# Redesigning a minibinder against a SUKH-4 family immunity protein

A tyrosine sits almost at the end of the target's chain, offering an aromatic ring on a surface crowded with acidic side chains. The target is a SUKH-4 family immunity protein from Actinomycetes, or possibly one domain of it, and the binder is an 82-residue helical miniprotein. All structures and outcomes here come from computer predictions, and none is measured.

Target sequence: MESDDAIERALTPLRPITYAKIPVEGRWRKPPFPDHLLDGRTVAVVCEDSGISLLGVDRDGGEVLIVGADEGPRPVNRSAALLVACAEVFRKARREAKRAEDDDEELEAIAARTLAAFAEIDPHAVRDENQVWSVAAEELGYGL

Starting binder: DNDELIDFIVEELADEDASEQELKVLREMAKRLLKYFRKRLFTGSGNKEELREKIRILRALIKIIQEKIREAKERKRRRRRR

Predicted complex (target, then binder):
């Protein structure tokens, strides 16, 4: 069972967490993390955009999930540690992308390398093109 | 509004004489629309099948625009060599 202390230890290297580090909307919470029941899963809420979405960690097994207003939970990462590993890759890639400015070829290369790094860290995170990390990598290539 | 902008981009790309600068403007337009529709899909705001289709169309348009920009740059280089 994933405890608040275990979750917070994983997230600590990224605090304070911003959209530039993990590209999800909302207010990042500190312990104690409230529990929400989602499709029979007990999920610790780590980030919440009130009335719109939440990002949570499944207390059973530690899967990171994102939930929208009218949709069931969707996978983000297999664990909070993997979420942070992807965030560290993303931080570096964003800095590279800023230095590349309008160089479309370099931006495309950065996006491809970033997506490959995400897949190597956590293939679960990028199986679908609309998942958080898949979109984040693609948008680096657009200079976003 | 934003739906009409997708049609505008498609119509402008049918114009084979678009300059590199015009293509870059269309690309920026498509990028902003993609971000907008992805945000709507994420927040559950609207019909998700329609939003996924618009996202798919915009990704395809960006690829087409990128290819046209590469072609325009190549034509420019060939003219300078002559």
């Amino acid at each position: 069972m994933e405890s608040d202390d275990a979750i917070e230890r994983a997230l600590t290297p990224l605090r304070p967490i911003t959209y530039a580090k993990i590209p999800v909307e909302g207010r990042w919470r500190k312990p104690p993390f409230p529990d929400h029941l989602l499709d029979g899963r007990t999920v610790a809420v780590v980030c919440e955009d009130s009335g719109i979405s939440l990002l949570g960690v499944d207390r059973d097994g530690g899967e990171v999930l994102i939930v929208g207003a009218d949709e069931g939970p969707r996978p983000v990462n297999r664990s909070a540690a993997l979420l942070v590993a992807c965030a560290e890759v993303f931080r570096k890639a964003r800095r590279e992308a800023k230095r590349a400015e309008d160089d479309d070829e370099e931006l495309e290369a950065i996006a491809a390398r970033t997506l490959a790094a995400f897949a190597e860290i956590d293939p679960h995170a990028v199986r679908d093109e609309n998942q958080v990390w898949s979109v984040a990598a693609e948008e680096l290539g657009y200079g976003l | 509004d934003n739906d009409e902008l997708i049609d505008f981009i498609v119509e402008e790309l049918a114009d084979e004489d678009a300059s590199e600068q015009e293509l870059k403007v269309l690309r920026e337009m498509a990028k902003r629309l993609l971000k907008y529709f992805r945000k709507r899909l994420f927040t559950g705001s609207g019909n998700k099948e329609e939003l996924r289709e618009k996202i798919r169309i915009l990704r395809a348009l960006i690829k087409i625009i990128q290819e046209k920009i590469r072609e325009a740059k190549e034509r420019k280089r060939r003219r300078r060599r002559r």

At the start, the binder's second helix runs from the target's Tyr142, past Val135, Glu138 and Glu139, to a strand patch at Ser53 and Ile66. Its third helix adds salt bridges and also leans on Tyr142. Each design is compared with the template, the best design so far. Mutated residues always belong to the binder, and the partners they contact belong to the target.

1. Lysine in place of Arg59 leaves predicted binding about the same. This third-helix position keeps its salt bridges to the target's Glu129 and Glu138 and adds packing against Tyr142. Either positive side chain seems to serve, and the starting binder remains the template.

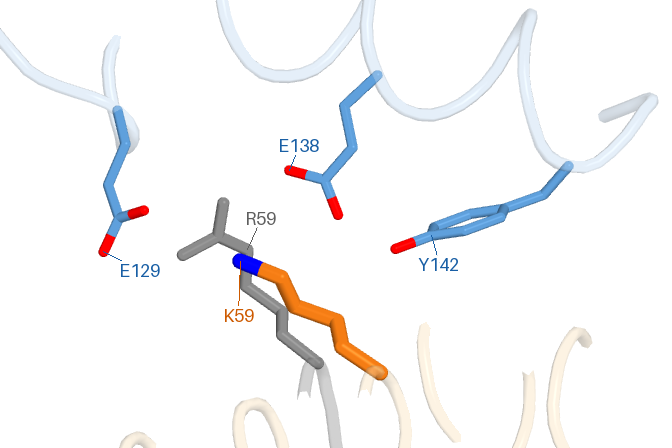
Lysine in place of Arg59 near Glu129, Glu138 and Tyr142, with the old side chain gray, the new one orange and target residues blue. Only one of the repeated predictions is pictured each time, with dashes for its possible hydrogen bonds; the discussion ignores those that don't recur across predictions.

2. With glutamine in place of Lys31 and lysine in place of Arg59, predicted binding is stronger. Gln31, on the second helix, still rests against Tyr142 but loses a hydrogen bond to its backbone, while the binder's Arg38 and Leu41 pick up contacts with Asn130. Since Lys59 alone changes little, the glutamine probably makes the difference, perhaps indirectly. This becomes the template.

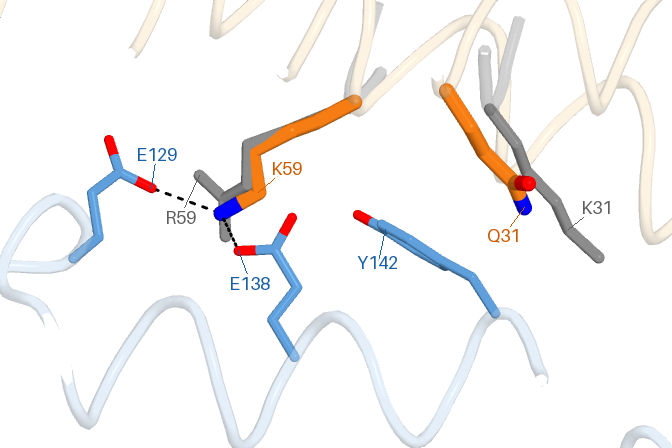
Glutamine at 31 and lysine at 59, with the target's Glu129, Glu138 and Tyr142.

3. Glutamate in place of Arg56 is predicted to bind worse. The third-helix arginine only grazes the target's Glu129, but its replacement puts two negative charges close together. Repulsion is a likely cause, and the new Asn130 contacts disappear too.

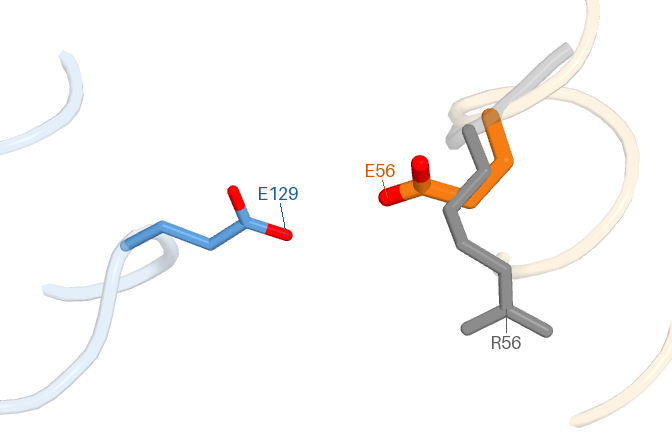
Glutamate in place of Arg56, beside the target's Glu129.

4. Leucine in place of Phe42, glutamate in place of Arg56 and methionine in place of Arg70 together weaken predicted binding. On the second helix, Phe42 covers Ser53, Ile66, Val67 and Arg74, whereas leucine here reaches only Ile66. Position 70 hardly touches the target either way. Glu56 again lies near Glu129 and is unfavorable by itself, so the other mutations cannot be judged.

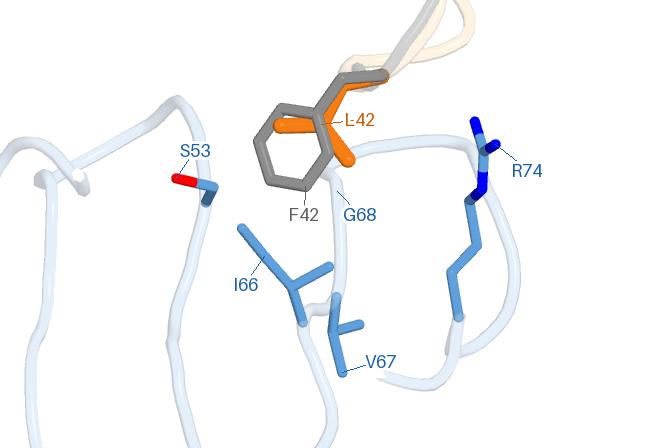
Leucine in place of Phe42, with the target's Ser53, Ile66, Val67, Gly68 and Arg74.

5. A design with tyrosine in place of Arg52, histidine in place of Ile55 and tyrosine in place of Ile62 is predicted to bind worse. In the template's third helix, Arg52 pairs with Asp128, Ile55 brushes Asn130 and Ile62 sits against Tyr142. The variant has no reliable pose, so its contacts cannot explain the loss.

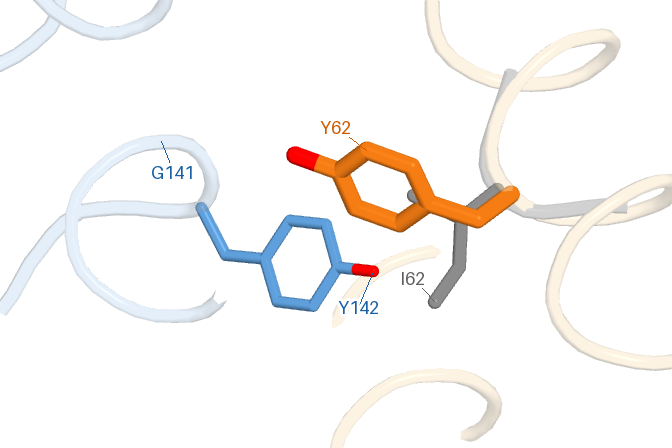
Tyrosine in place of Ile62, overlaid on the template's pose near the target's Gly141 and Tyr142.

6. Predicted binding is far weaker with isoleucine in place of Arg38 and tyrosine in place of Ile55. From the second helix, Arg38 hydrogen-bonds to Asn130, lies against Val135 and forms a salt bridge with Glu138. Isoleucine cannot supply those polar links, though either mutation could be responsible, and the modelled pose is uncertain.

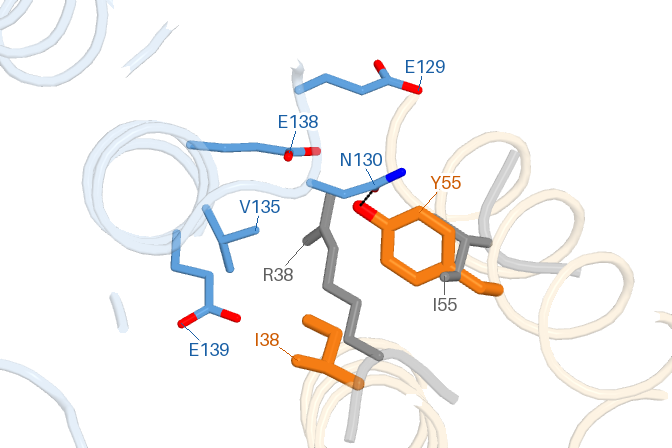
Isoleucine at 38 and tyrosine at 55, with the target's Glu129, Asn130, Val135, Glu138 and Glu139.

7. Alanine in place of Arg38, with valine in place of both Ile55 and Ile62, is predicted to bind far worse. All three side chains shrink, and no dependable pose emerges. Losing Arg38's polar contacts is again a suspect, but so is trimming the residue that meets Tyr142.

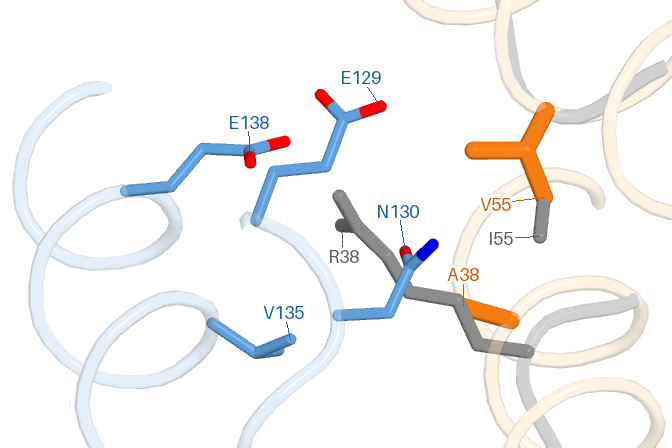
Alanine at 38 and valine at 55, overlaid on the template's pose near the target's Glu129, Asn130, Val135 and Glu138.

8. Phenylalanine in place of Arg52 makes little difference to predicted binding. The salt bridge to the target's Asp128 goes, and the ring merely skims Asn130. That bridge appears dispensable, although small packing gains elsewhere may offset its loss. The template stays.

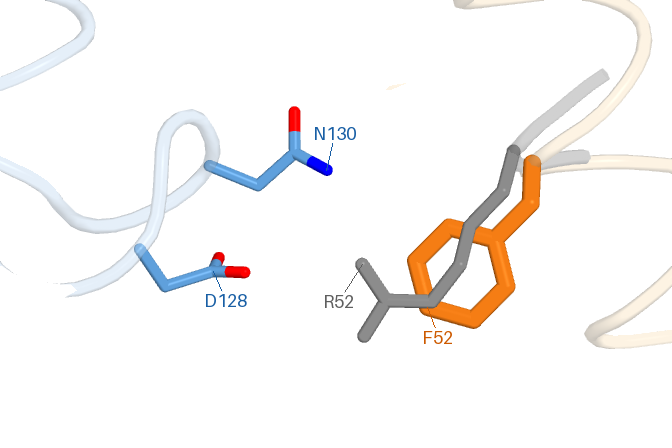
Phenylalanine in place of Arg52, near the target's Asp128 and Asn130.

9. With leucine in place of Phe42 as the only mutation, predicted binding is far stronger. Leucine keeps Ser53 and Ile66 while giving up Val67 and Arg74. The binder's Leu41 gains a backbone hydrogen bond to Arg74, and its Lys39 settles against Ile52. The smaller side chain may let the helix seat better, a benefit apparently masked by the other mutations in design 4. This is the new template.

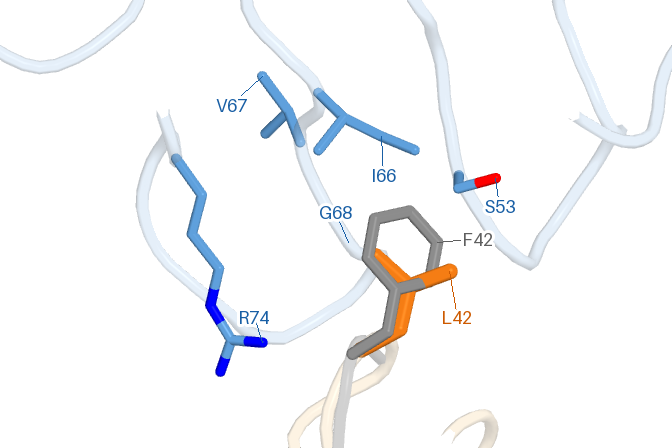
Leucine in place of Phe42, facing the target's Ser53, Ile66, Val67, Gly68 and Arg74.

10. Glutamine in place of Arg38 makes predicted binding far weaker. In this template the arginine ties together Glu129's backbone, Asn130, Val135 and Glu138, and with glutamine the complex cannot be placed confidently. This single mutation shows that the position matters and suggests that polarity alone is not enough.

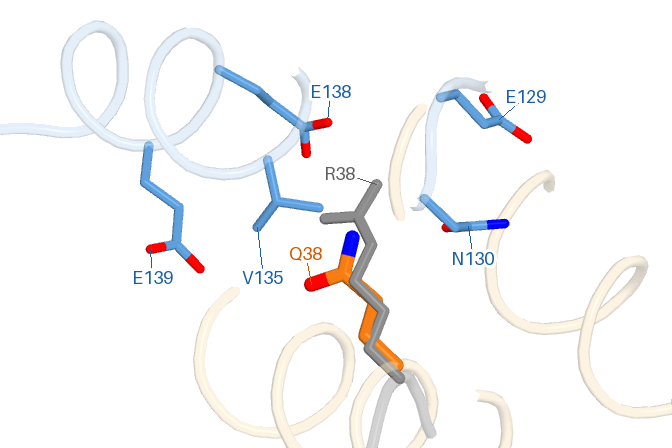
Glutamine in place of Arg38, overlaid on the template's pose near the target's Glu129, Asn130, Val135, Glu138 and Glu139.

11. Valine in place of Leu42 plus glutamate in place of Ile55 is predicted to bind far worse. The pose shifts, taking position 42 from Ser53 and Ile66 to Val132 and Val135, and salt bridges to Asp102 and Asp104 break. Glu55 lands near the like-charged Glu138. Short reach and repulsion are both plausible causes.

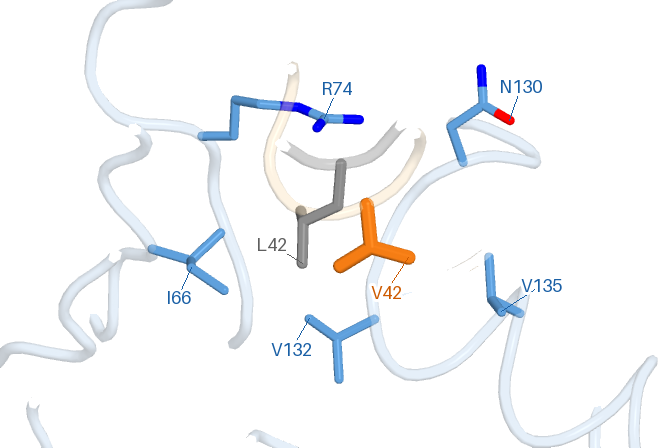
Valine in place of Leu42, with the template overlaid on the variant's pose near the target's Ile66, Arg74, Asn130, Val132 and Val135.

12. Isoleucine in place of Lys48 and tryptophan in place of Lys59 give weaker predicted binding. The two third-helix lysines take with them salt bridges to Glu71, Glu129 and Glu138. The binder adopts a different pose, with tryptophan against Glu139, Tyr142 and Leu144, but that packing does not seem to compensate.

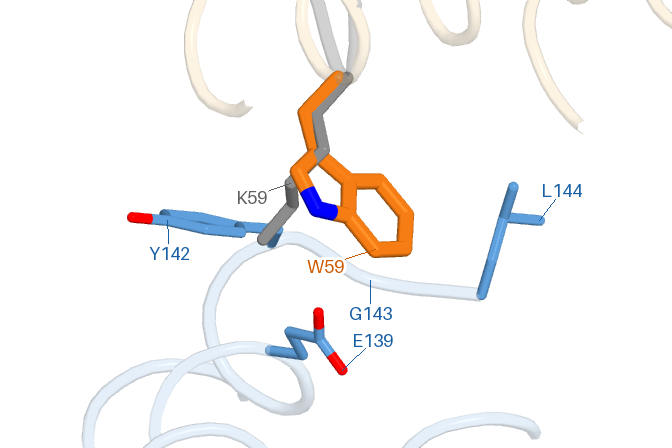
Tryptophan in place of Lys59, with the template overlaid on the variant's pose near the target's Glu139, Tyr142, Gly143 and Leu144.

13. With isoleucine in place of Leu41, the binder is predicted to bind far worse. This second-helix position loses its packing on Asn130 and its backbone bond to Arg74, leaving a faint touch on Glu71. The binder's Arg38 also lets go of Glu129 and Asn130. The two side chains are isomers, so shape is the likely issue.

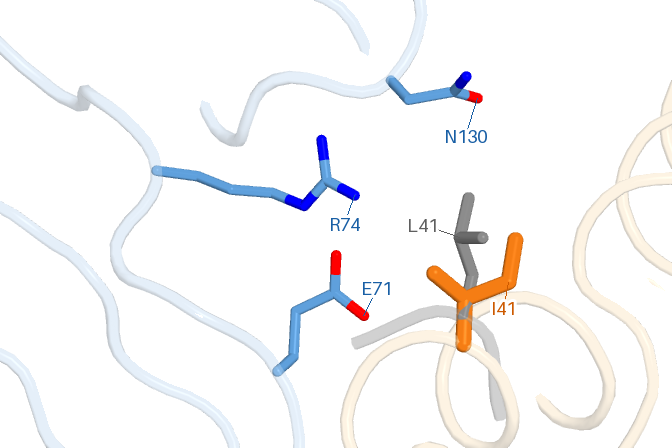
Isoleucine in place of Leu41, with the target's Glu71, Arg74 and Asn130.

14. Tryptophan in place of Leu42 greatly weakens predicted binding. The large ring meets Gln131 instead of Ser53 and Ile66, and neighboring binder residues lose contacts with Ile52, Asp70 and Glu129. Together with the phenylalanine comparison, this suggests that aromatic rings are too bulky here.

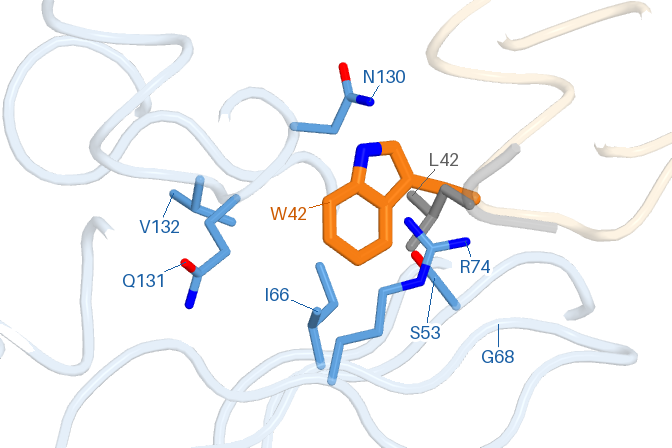
Tryptophan in place of Leu42, near the target's Ser53, Ile66, Arg74 and Gln131.

15. Predicted binding is much weaker with phenylalanine in place of Leu41 and leucine in place of Ile69. Phe41 retains the contacts with Arg74 and Asn130, and position 69, on the third helix, loses only a marginal touch on Asp104. The trouble may be indirect: the binder's Arg38 loses two hydrogen bonds, and its Lys48 approaches the positive Arg74.

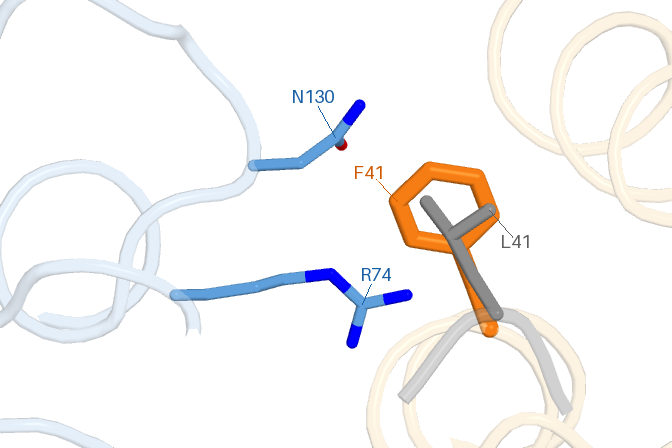
Phenylalanine in place of Leu41, with the target's Arg74 and Asn130.

16. Isoleucine in place of Thr43 and valine in place of Gly44 are together predicted to bind worse. Position 43, at the end of the second helix, keeps Ile52 but loses its backbone hydrogen bond with Asp70. Position 44, in the loop, remains peripheral. Replacing a flexible glycine could strain the turn, but the mutations are not separated.

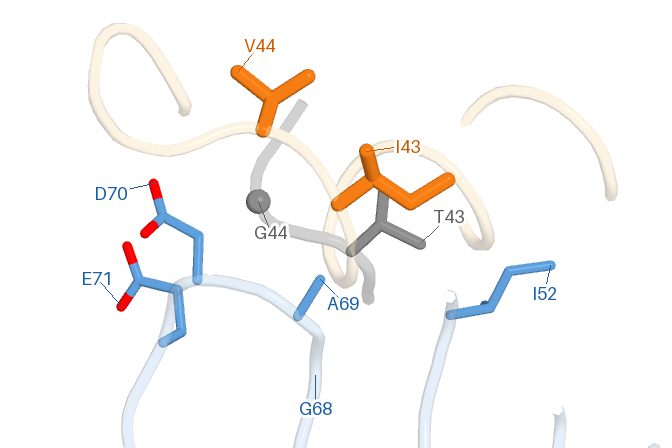
Isoleucine at 43 and valine at 44, near the target's Ile52, Asp70 and Glu71.

17. With histidine in place of both Lys35 and Arg38, and leucine in place of Thr43, predicted binding is stronger. The pose shifts. Where Lys35 scarcely reaches Glu139, His35 hydrogen-bonds to Tyr19, Glu25 and Glu139. His38 gives up Glu129 and Asn130, keeps Val135 and hydrogen-bonds to Glu138 and Glu139. Leu43 trades Ile52 and Asp70 for Ser53, Ile66 and Gly68. Histidine's ring can both pack and donate hydrogen bonds, which may suit this acidic surface, but the credit belongs to the trio. All three enter the template.

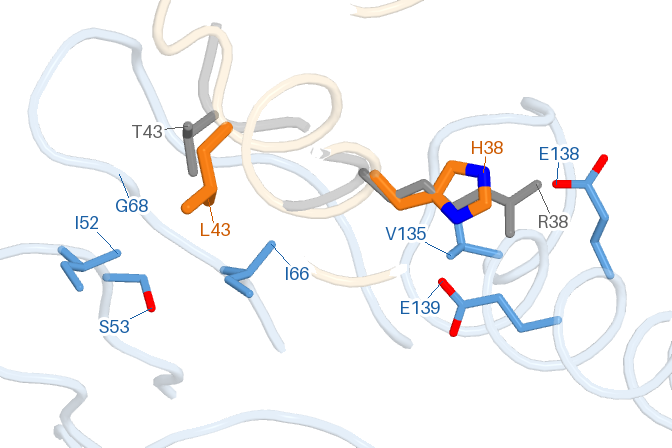
Leucine at 43 and histidine at 38, with the previous template overlaid on the variant's pose near the target's Ser53, Ile66, Gly68, Val135, Glu138 and Glu139.

18. Glutamine in place of Lys73 is predicted to bind worse. The third-helix lysine forms salt bridges with Glu101 and Asp102, while neutral glutamine only brushes Asp102. The binder's Gln66, Ile69 and Arg70 also lose contacts with this target loop, suggesting that the charge anchors the whole stretch.

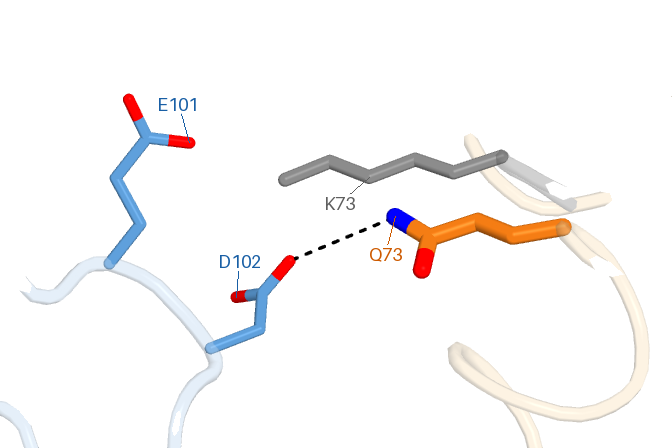
Glutamine in place of Lys73, beside the target's Glu101 and Asp102.

Design 17 is the best overall and is predicted to bind far better than the start, with a confidently modelled interface. It carries Gln31, His35, His38, Leu42, Leu43 and Lys59.

Final binder: DNDELIDFIVEELADEDASEQELKVLREMAQRLLHYFHKRLLLGSGNKEELREKIRILKALIKIIQEKIREAKERKRRRRRR

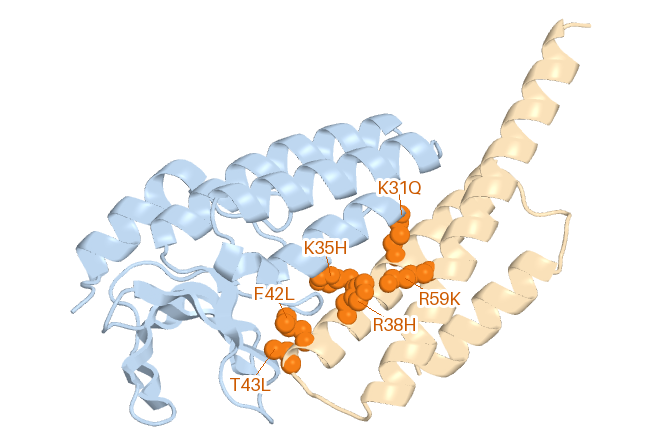
The final complex, with the target pale blue, the binder pale orange and side chains that differ from the start as orange spheres.

For this target, the predictions favor moderately sized hydrophobic side chains at the end of the binder's second helix: leucine at 41 against Asn130, at 42 against Ile66 and, as part of the final trio, at 43. Position 38 appears to need a residue that lies on Val135 while bonding to Glu138, either arginine or histidine accompanied by His35 and Leu43. Around the target's Tyr142, the favored design has Gln31, Leu34 and Ile62.

Along the third helix, the predictions favor positive charge facing the target's acids, with lysine or arginine at 59 and lysine at 73, supported in the final model by Lys63 and Arg70. They argue against glutamate at 56, isoleucine at 41, aromatic rings at 42 and glutamine at 38 or 73. Glutamate at 55 and valine at 42 or 44 also look risky, though each appears only alongside another mutation.